# Antibody swaps against a cupin barrel protein

The surface this antibody covers is a patch of beta strands and neighbouring loops, where small hydrophobic side chains and histidines lie beside charged residues. It belongs to a cupin 2 conserved barrel domain protein from the Terrabacteria group.

Target sequence: MAAQEILGHFELAGEIDRLTPGPGASGRRAETLVKTDRLRVVLVTMLSGAALDEHTAPGPITIHALRGRFLVTVGDAEHALPAGDLIAIDTRVPHAVRALDDGAFLLTIGWGPGVTEEPAAVQS

Starting antibody Fv: VH: EVQLVESGGGLVQPGGSLRLSCAASGFTISGSAMHWVRQAPGKGLEWVAYIDTYTGEESYADSVKGRFTISADTSKNTAYLQMNSLRAEDTAVYYCARPSEDKPFLDYFAYWGQGTLVTVSS VL: DIQMTQSPSSLSASVGDRVTITCRASQSVLNFLAWYQQKPGKAPKLLIYSASSLQSGVPSRFSGSRSGTDFTLTISSLQPEDFATYYCQQYQKTPFTFGQGTKVEIK

Modelled complex:
């Protein structure tokens, strides 16, 4: 297909099944589905009780629960994230994710020019 | 200034183990991908593994799957490569590398360490 | 796995010559292709990323181009410090793979 490049087309139910964590490991797996200079889409699967420990991301993110229920911690607050729900978290805001059930979520990470970049001459 | 410094190379017998370290300075490895690339003496470059310190995603070349484990300790700002069941063909200079900070998602290598030599010989 | 086939394996050229190195991917890598220079005993140095973008600090005599799955690194006027081995690398899909290298020797 010419012109508009498709970066990937994913049947997510099948991808979740393929990515299910094995026994005895950390209880989670992650796989990058899309990665460009401005966008990263990561599929994360977790067994109940598994977690992504507190981190910051270099840009804003979404966490979209596909299966199971998750607890998303942002600062001191916890947010329930059942399957079908999406939470968006701003650049470099600390967050953590814990699985309450066996499940999966889609993590989308944006990236733009650095925070110090000035607008073009139009605004000066 | 970004710097990457590898250590832990040396002489080891086949079947043995080594752990390489990549100490980073000038940036925090948290939230970034760290890579290992190796070069056998007189040969070309071979990508070995990466770890994404945010998602925990790990990826390995087929030649090392099941024998090597990449990890990171963000509190020490250091990535590691645990190499087990070493073979003669693992003899190489091992570099750690990372993408540019203004393109953190792309896997070309703007920064490289100086390399650490691993020799696997009886 | 995506194979990167680089040619030539080596070449000799004079200072001032135009040098062209090619790299062919076994399947599409879009523009996710980098070029590196490596001098003996040293780590590789990034020259080109995204097929044609010049890395900061790299002399403008280096350029990259893409035609489909064929990629070219050009040195427009070879200098004595350009004696080195050059590698292409695709970063579209793991395992990330390098070409086998092209050794450039100054006559």
């Amino acid at each position: 297909m010419a012109a508009q490049e498709i970066l990937g087309h994913f049947e997510l139910a099948g991808e979740i099944d393929r990515l299910t964590p094995g026994p005895g490991a950390s209880g989670r797996r992650a796989e990058t589905l899309v990665k460009t200079d401005r966008l990263r889409v990561v599929l994360v699967t977790m067994l109940s009780g598994a977690a992504l420990d507190e981190h910051t991301a270099p840009g804003p993110i979404t966490i979209h629960a596909l299966r199971g229920r998750f607890l998303v911690t942002v600062g001191d607050a916890e947010h329930a994230l059942p399957a079908g729900d999406l939470i968006a978290i701003d650049t470099r805001v600390p967050h953590a994710v814990r699985a309450l059930d066996d499940g999966a979520f889609l993590l989308t990470i944006g990236w733009g020019p650095g925070v110090t970049e000035e607008p073009a001459a139009v605004q000066s | 200034e970004v710097q990457l410094v590898e250590s832990g190379g040396g002489l080891v017998q086949p079947g043995g183990s080594l752990r390489l370290s990549c100490a980073a300075s000038g940036f925090t490895i948290s939230g970034s991908a760290m890579h290992w690339v190796r070069q056998a003496p007189g040969k070309g470059l071979e990508w070995v593994a990466y770890i994404d310190t945010y998602t925990g995603e790990e990826s390995y070349a087929d030649s090392v799957k099941g024998r090597f484990t990449i990890s990171a300790d963000t509190s020490k700002n250091t990535a590691y490569l645990q190499m087990n069941s070493l073979r003669a063909e693992d003899t190489a200079v091992y570099y750690c590398a990372r993408p540019s900070e203004d393109k953190p998602f792309l896997d070309y290598f703007a920064y490289w360490g100086q390399g650490t030599l691993v020799t696997v010989s009886s | 796995d995506i194979q990167m086939t680089q040619s030539p394996s080596s070449l000799s050229a004079s200072v001032g010559d135009r040098v062209t190195i090619t790299c062919r991917a076994s399947q599409s890598v879009l523009n996710f292709l980098a070029w590196y220079q490596q001098k003996p005993g040293k780590a590789p140095k990034l020259l080109i990323y995204s097929a044609s973008s010049l890395q900061s600090g790299v002399p403008s005599r280096f350029s990259g181009s893409r035609s489909g799955t064929d990629f070219t690194l050009t040195i427009s006027s070879l200098q004595p410090e350009d004696f080195a081995t050059y590698y292409c690398q695709q970063y579209q899909k793991t395992p990330f793979t390098f070409g086998q290298g092209t050794k450039v020797e100054i006559k």

Residues are numbered sequentially along each chain, rather than by an antibody scheme. All the structures and binding effects described here are computed predictions, and none is a measurement. Each round is compared with the parent, the best design up to that point.

## Round 1: heavy-chain F105Y/D107S

Both swaps fall in CDR-H3. F105 nestles among target residues including R40, P58, I109 and W111, while D107 forms a salt bridge with target K35.

The pair is predicted to impair binding and is dropped. Y105 keeps R40, P58 and W111 and hydrogen-bonds to K35 through backbone, but loses I109 and others. S107 offers K35 only a neutral hydrogen bond. Either reduced packing or the missing charge could be responsible.

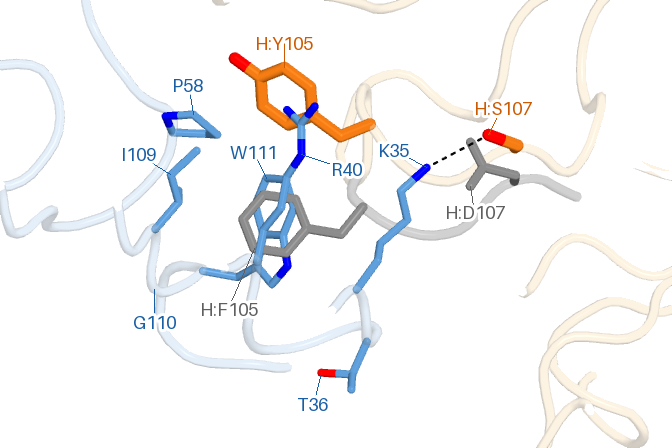
Heavy-chain F105Y/D107S near target K35, R40, P58 and W111, with old side chains gray, new ones orange and target residues blue. In every panel, a dashed line is a polar contact in that particular model; the text goes by what most predictions agree on, which may be fewer bonds.

## Round 2: heavy-chain T55S

T55, in CDR-H2, rests against target V42. Serine keeps its hydroxyl but lacks its methyl group.

The predicted effect is negative, so threonine stays. S55 only grazes V42 and its neighbours, which suggests that the methyl supplies useful hydrophobic contact.

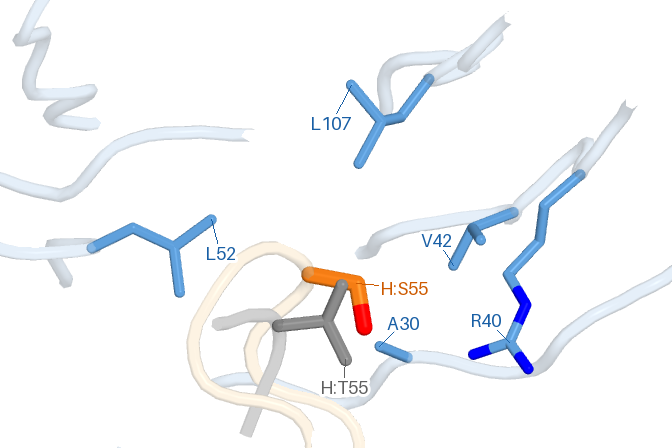
Heavy-chain T55S with target A30, V42, L52 and L107.

## Round 3: heavy-chain G56W

G56, the next residue in CDR-H2, has no side chain and only brushes target R28.

Tryptophan is predicted to improve binding, and this design becomes the parent. W56 lies against R28, although heavy-chain T53 loses a backbone hydrogen bond to target H55. A broad indole ring suits arginine's long chain and flat, charged tip, which probably explains the gain.

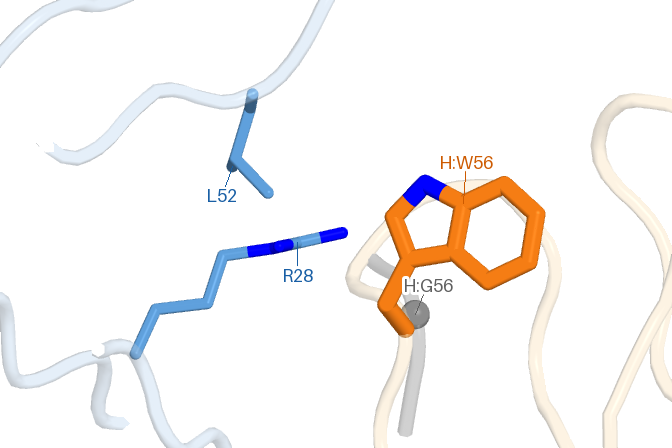
Heavy-chain G56W beside target R28 and L52.

## Round 4: heavy-chain D52V

D52, in CDR-H2, makes a salt bridge with target R40. Valine removes the charge.

Predicted binding is about the same, and the parent is retained. V52 leans on R40, and heavy-chain Y50 and Y54 now hydrogen-bond to that arginine, with Y54 giving up its bond to target H95. The new contacts may offset the lost ones.

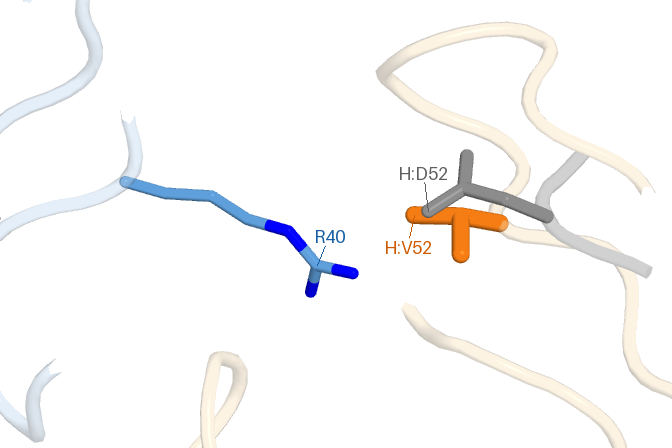
Heavy-chain D52V next to target R40.

## Round 5: heavy-chain W56F

The parent's W56 sits against target R28. Phenylalanine offers a smaller aromatic ring.

This variant is a poorer predicted binder, so tryptophan remains. F56 hardly reaches R28. Aromatic character alone seems insufficient, and the indole's size probably matters.

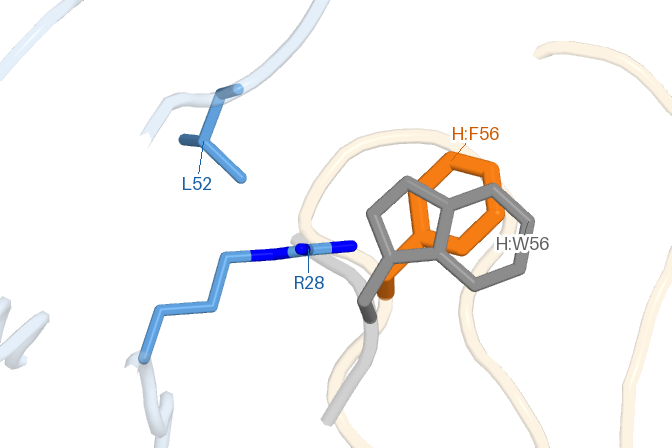
Heavy-chain W56F with target R28 and L52.

## Round 6: heavy-chain W56G/K103D

One swap removes the ring that covers target R28. The other reverses the charge of K103 in CDR-H3, which in this parent only skims target D37.

Together they are predicted to diminish binding sharply, and both are discarded. G56 gives up most of the R28 contact, and D103 finds no stable partner. Round 3 suggests that losing tryptophan is part of the cost. Repulsion from D37 could add to it, but K103D is not tested alone.

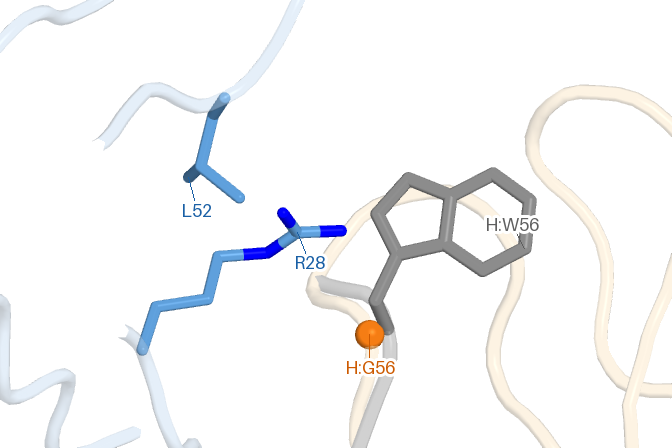
The heavy-chain W56G swap near target R28 and L52.

## Round 7: heavy-chain E57H

E57, in CDR-H2, lies along target strand residues A30, E31 and T32. It hydrogen-bonds to both the side chain and backbone of T32 and forms a salt bridge with R40.

With histidine, the antibody is far less likely to bind, by the model, so the parent stands. The complex cannot be placed reliably, leaving no new contacts to interpret. A mostly neutral ring presumably cannot reproduce the carboxylate's bonds.

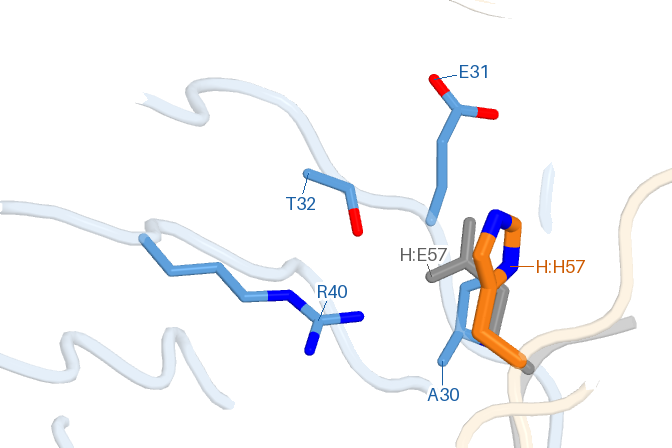
Heavy-chain E57H with target A30, E31, T32 and R40.

## Round 8: heavy-chain E57I

The same glutamate, bonded to target T32 and R40, now becomes a branched hydrophobic residue.

The predicted effect is strongly negative, and E57 stays. Again the binding geometry is uncertain. Isoleucine's side chain cannot hydrogen-bond, consistent with a need for polar contacts here.

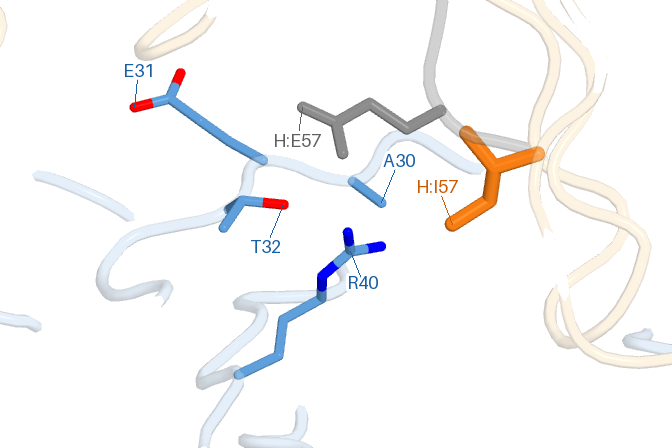
Heavy-chain E57I with target A30, E31, T32 and R40.

## Round 9: heavy-chain T53L/Y54G

In CDR-H2, T53 makes only glancing contact with target H55. Y54 fits among target H55, A57, H95, L107 and I109 and hydrogen-bonds to H95.

The double swap is a much poorer predicted binder and is set aside. Neither L53 nor G54 makes substantial contact, and heavy-chain W56 moves from target R28 to L52. Emptying the tyrosine's pocket is the likelier cause, though leucine may contribute.

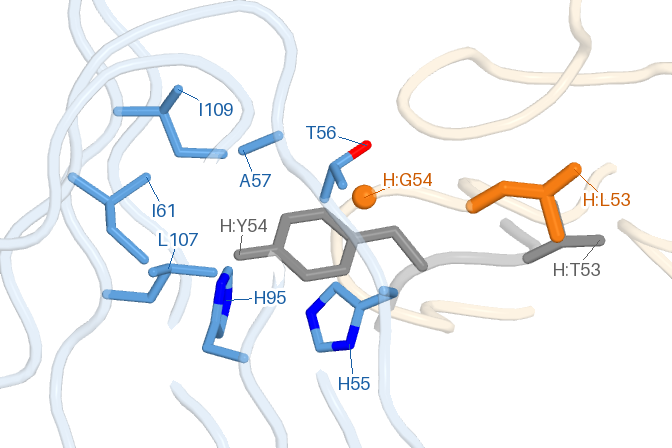
Heavy-chain T53L/Y54G among target H55, A57, H95, L107 and I109.

## Round 10: light-chain Y91L

Y91, in CDR-L3, has no lasting contact with the target.

Leucine is predicted to boost binding and joins W56 in the new parent. Light-chain L91 and Q92 both make hydrogen bonds to target K35 that involve backbone atoms. Target R40 trades its salt bridges with heavy-chain D52 and E57 for one with D107. The benefit is probably indirect, with the smaller side chain letting the loops settle differently.

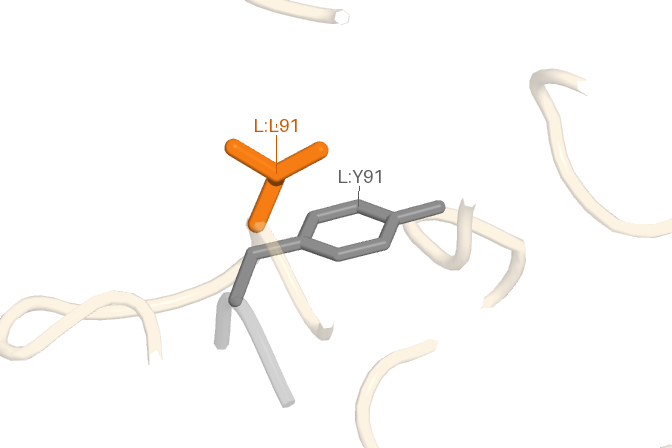
Light-chain Y91L, with no target residue close enough to be drawn.

## Round 11: heavy-chain E57V

In this parent, E57 no longer pairs with target R40 but still lines A30 to T32 and hydrogen-bonds to T32.

Valine is predicted to impair binding severely and is not kept. V57 contacts only A30, and heavy-chain Y54 slips away from target H55, H95 and L107. With the salt bridge already absent, this points to the T32 hydrogen bonds as the glutamate's likely main contribution.

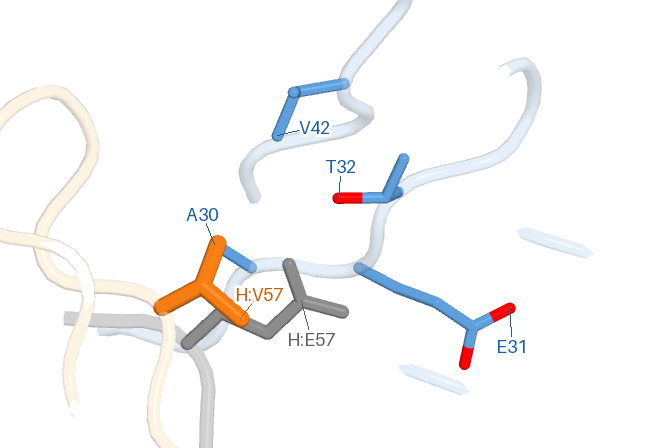
Heavy-chain E57V near target A30, E31, T32 and V42.

## Round 12: heavy-chain Y50H/F105K

Y50, in CDR-H2, just brushes target T32. F105 sits against target R40, P58, I109 and W111, with a backbone hydrogen bond to R40.

The predicted effect is positive, and both swaps pass into the parent. Neither new residue holds a steady target contact. Instead the antibody shifts, bringing heavy-chain L106 against target P58 and light-chain F32 against R40. The new fit may be responsible, but the contacts do not clearly explain the gain, and neither swap can be credited alone.

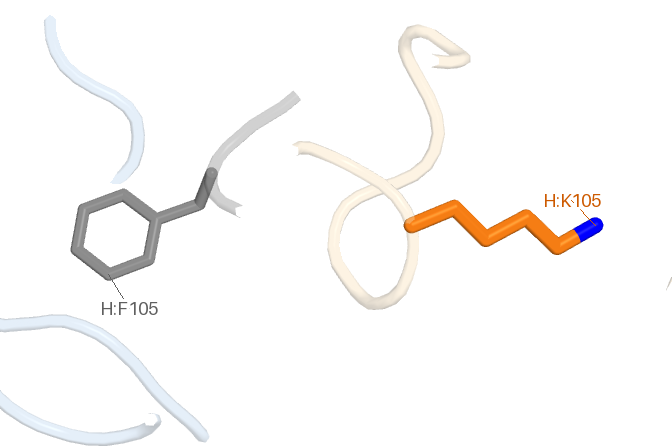
Heavy-chain F105K, with the old binder laid onto the new pose and no target residue close enough to be drawn.

## Round 13: heavy-chain Y54I

Y54 still occupies the pocket of target H55, A57, H95 and L107, hydrogen-bonded to H95.

The isoleucine variant is less likely to bind, by the model, so tyrosine is retained. I54 reaches only target A57 and P58, the pose moves, and heavy-chain E57 loses its packing against target T32. A shorter side chain without a hydroxyl apparently cannot fill the tyrosine's role.

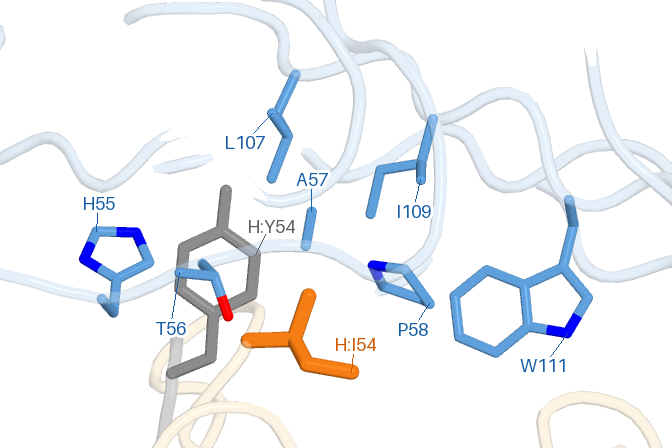
Heavy-chain Y54I with target H55, A57, P58 and L107.

## Round 14: heavy-chain T53L/K103E

T53 now has no persistent target contact, while K103 lies against target P58 and hydrogen-bonds to its backbone.

These swaps are predicted to diminish binding, and neither is carried forward. L53 remains unengaged, E103 only skirts target G112 to G114, and heavy-chain Y54 leaves target H55 and H95. Glutamate cannot donate a hydrogen bond to a backbone carbonyl as lysine can, a plausible cause, though leucine's share is unknown.

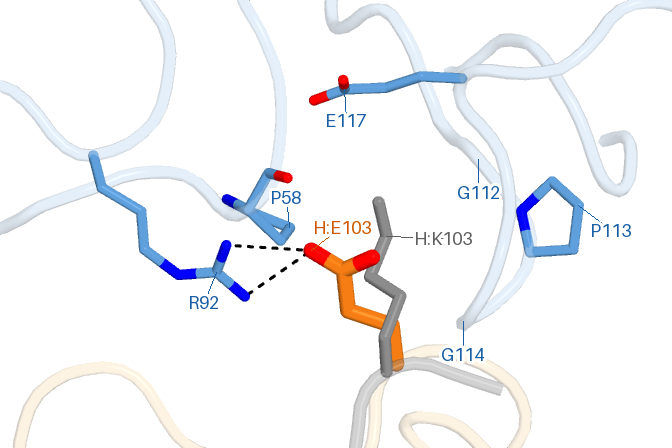
Heavy-chain K103E with target P58, G112, P113 and G114.

## Round 15: heavy-chain S30T

S30, in CDR-H1, makes no consistent contact with the target.

Predicted binding is essentially unchanged, and the parent is kept. The pose shifts, but T30 merely grazes target H55, probably too lightly to matter.

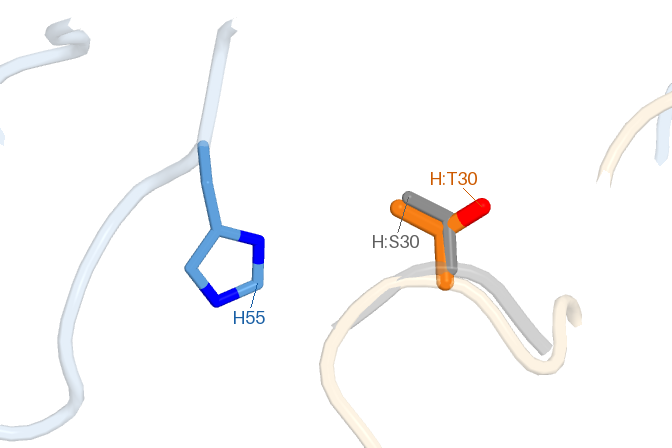
Heavy-chain S30T near target H55.

## The final design

The best design comes from round 12 and carries heavy-chain Y50H/G56W/F105K and light-chain Y91L. It is a far better predicted binder than the starting antibody, and its interface is modelled with confidence.

Final sequence: VH: EVQLVESGGGLVQPGGSLRLSCAASGFTISGSAMHWVRQAPGKGLEWVAHIDTYTWEESYADSVKGRFTISADTSKNTAYLQMNSLRAEDTAVYYCARPSEDKPKLDYFAYWGQGTLVTVSS VL: DIQMTQSPSSLSASVGDRVTITCRASQSVLNFLAWYQQKPGKAPKLLIYSASSLQSGVPSRFSGSRSGTDFTLTISSLQPEDFATYYCQQLQKTPFTFGQGTKVEIK

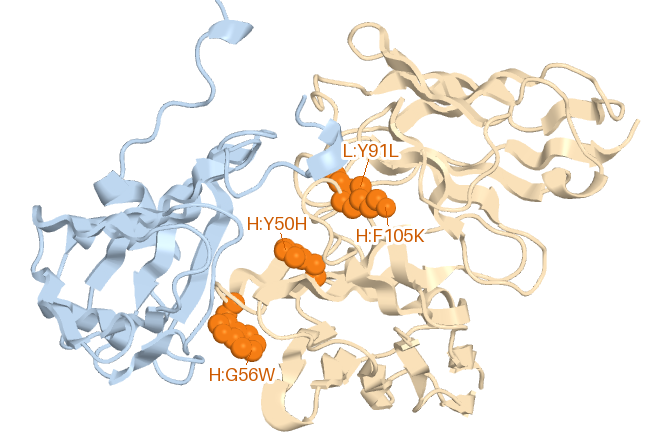
The final complex, with the target pale blue, the binder pale orange and side chains that differ from the start as orange spheres.

## What this target wants from a binder

The predictions favor an interface built around heavy-chain CDR-H2. That means tyrosine at 54 for the pocket around target H95, threonine at 55 against V42, tryptophan at 56 over R28, and glutamate at 57 to hydrogen-bond with T32.

In heavy-chain CDR-H3, the favored design has K103 bonding to the backbone of target P58, hydrophobic L106 against P58 and W111, and acidic D107 pairing with K35 and R40. Light-chain L30, F32, L91 and Q92 engage the region around target K35 and T36, with leucine preferred to tyrosine at 91. These CDR-H3 and light-chain assignments rest mostly on modelled contacts, since only position 91 is tested alone.

The predictions argue against replacing heavy-chain E57 or shrinking heavy-chain residues 54 to 56. Acidic residues at heavy-chain 103 also look unfavorable, though they appear only in paired swaps.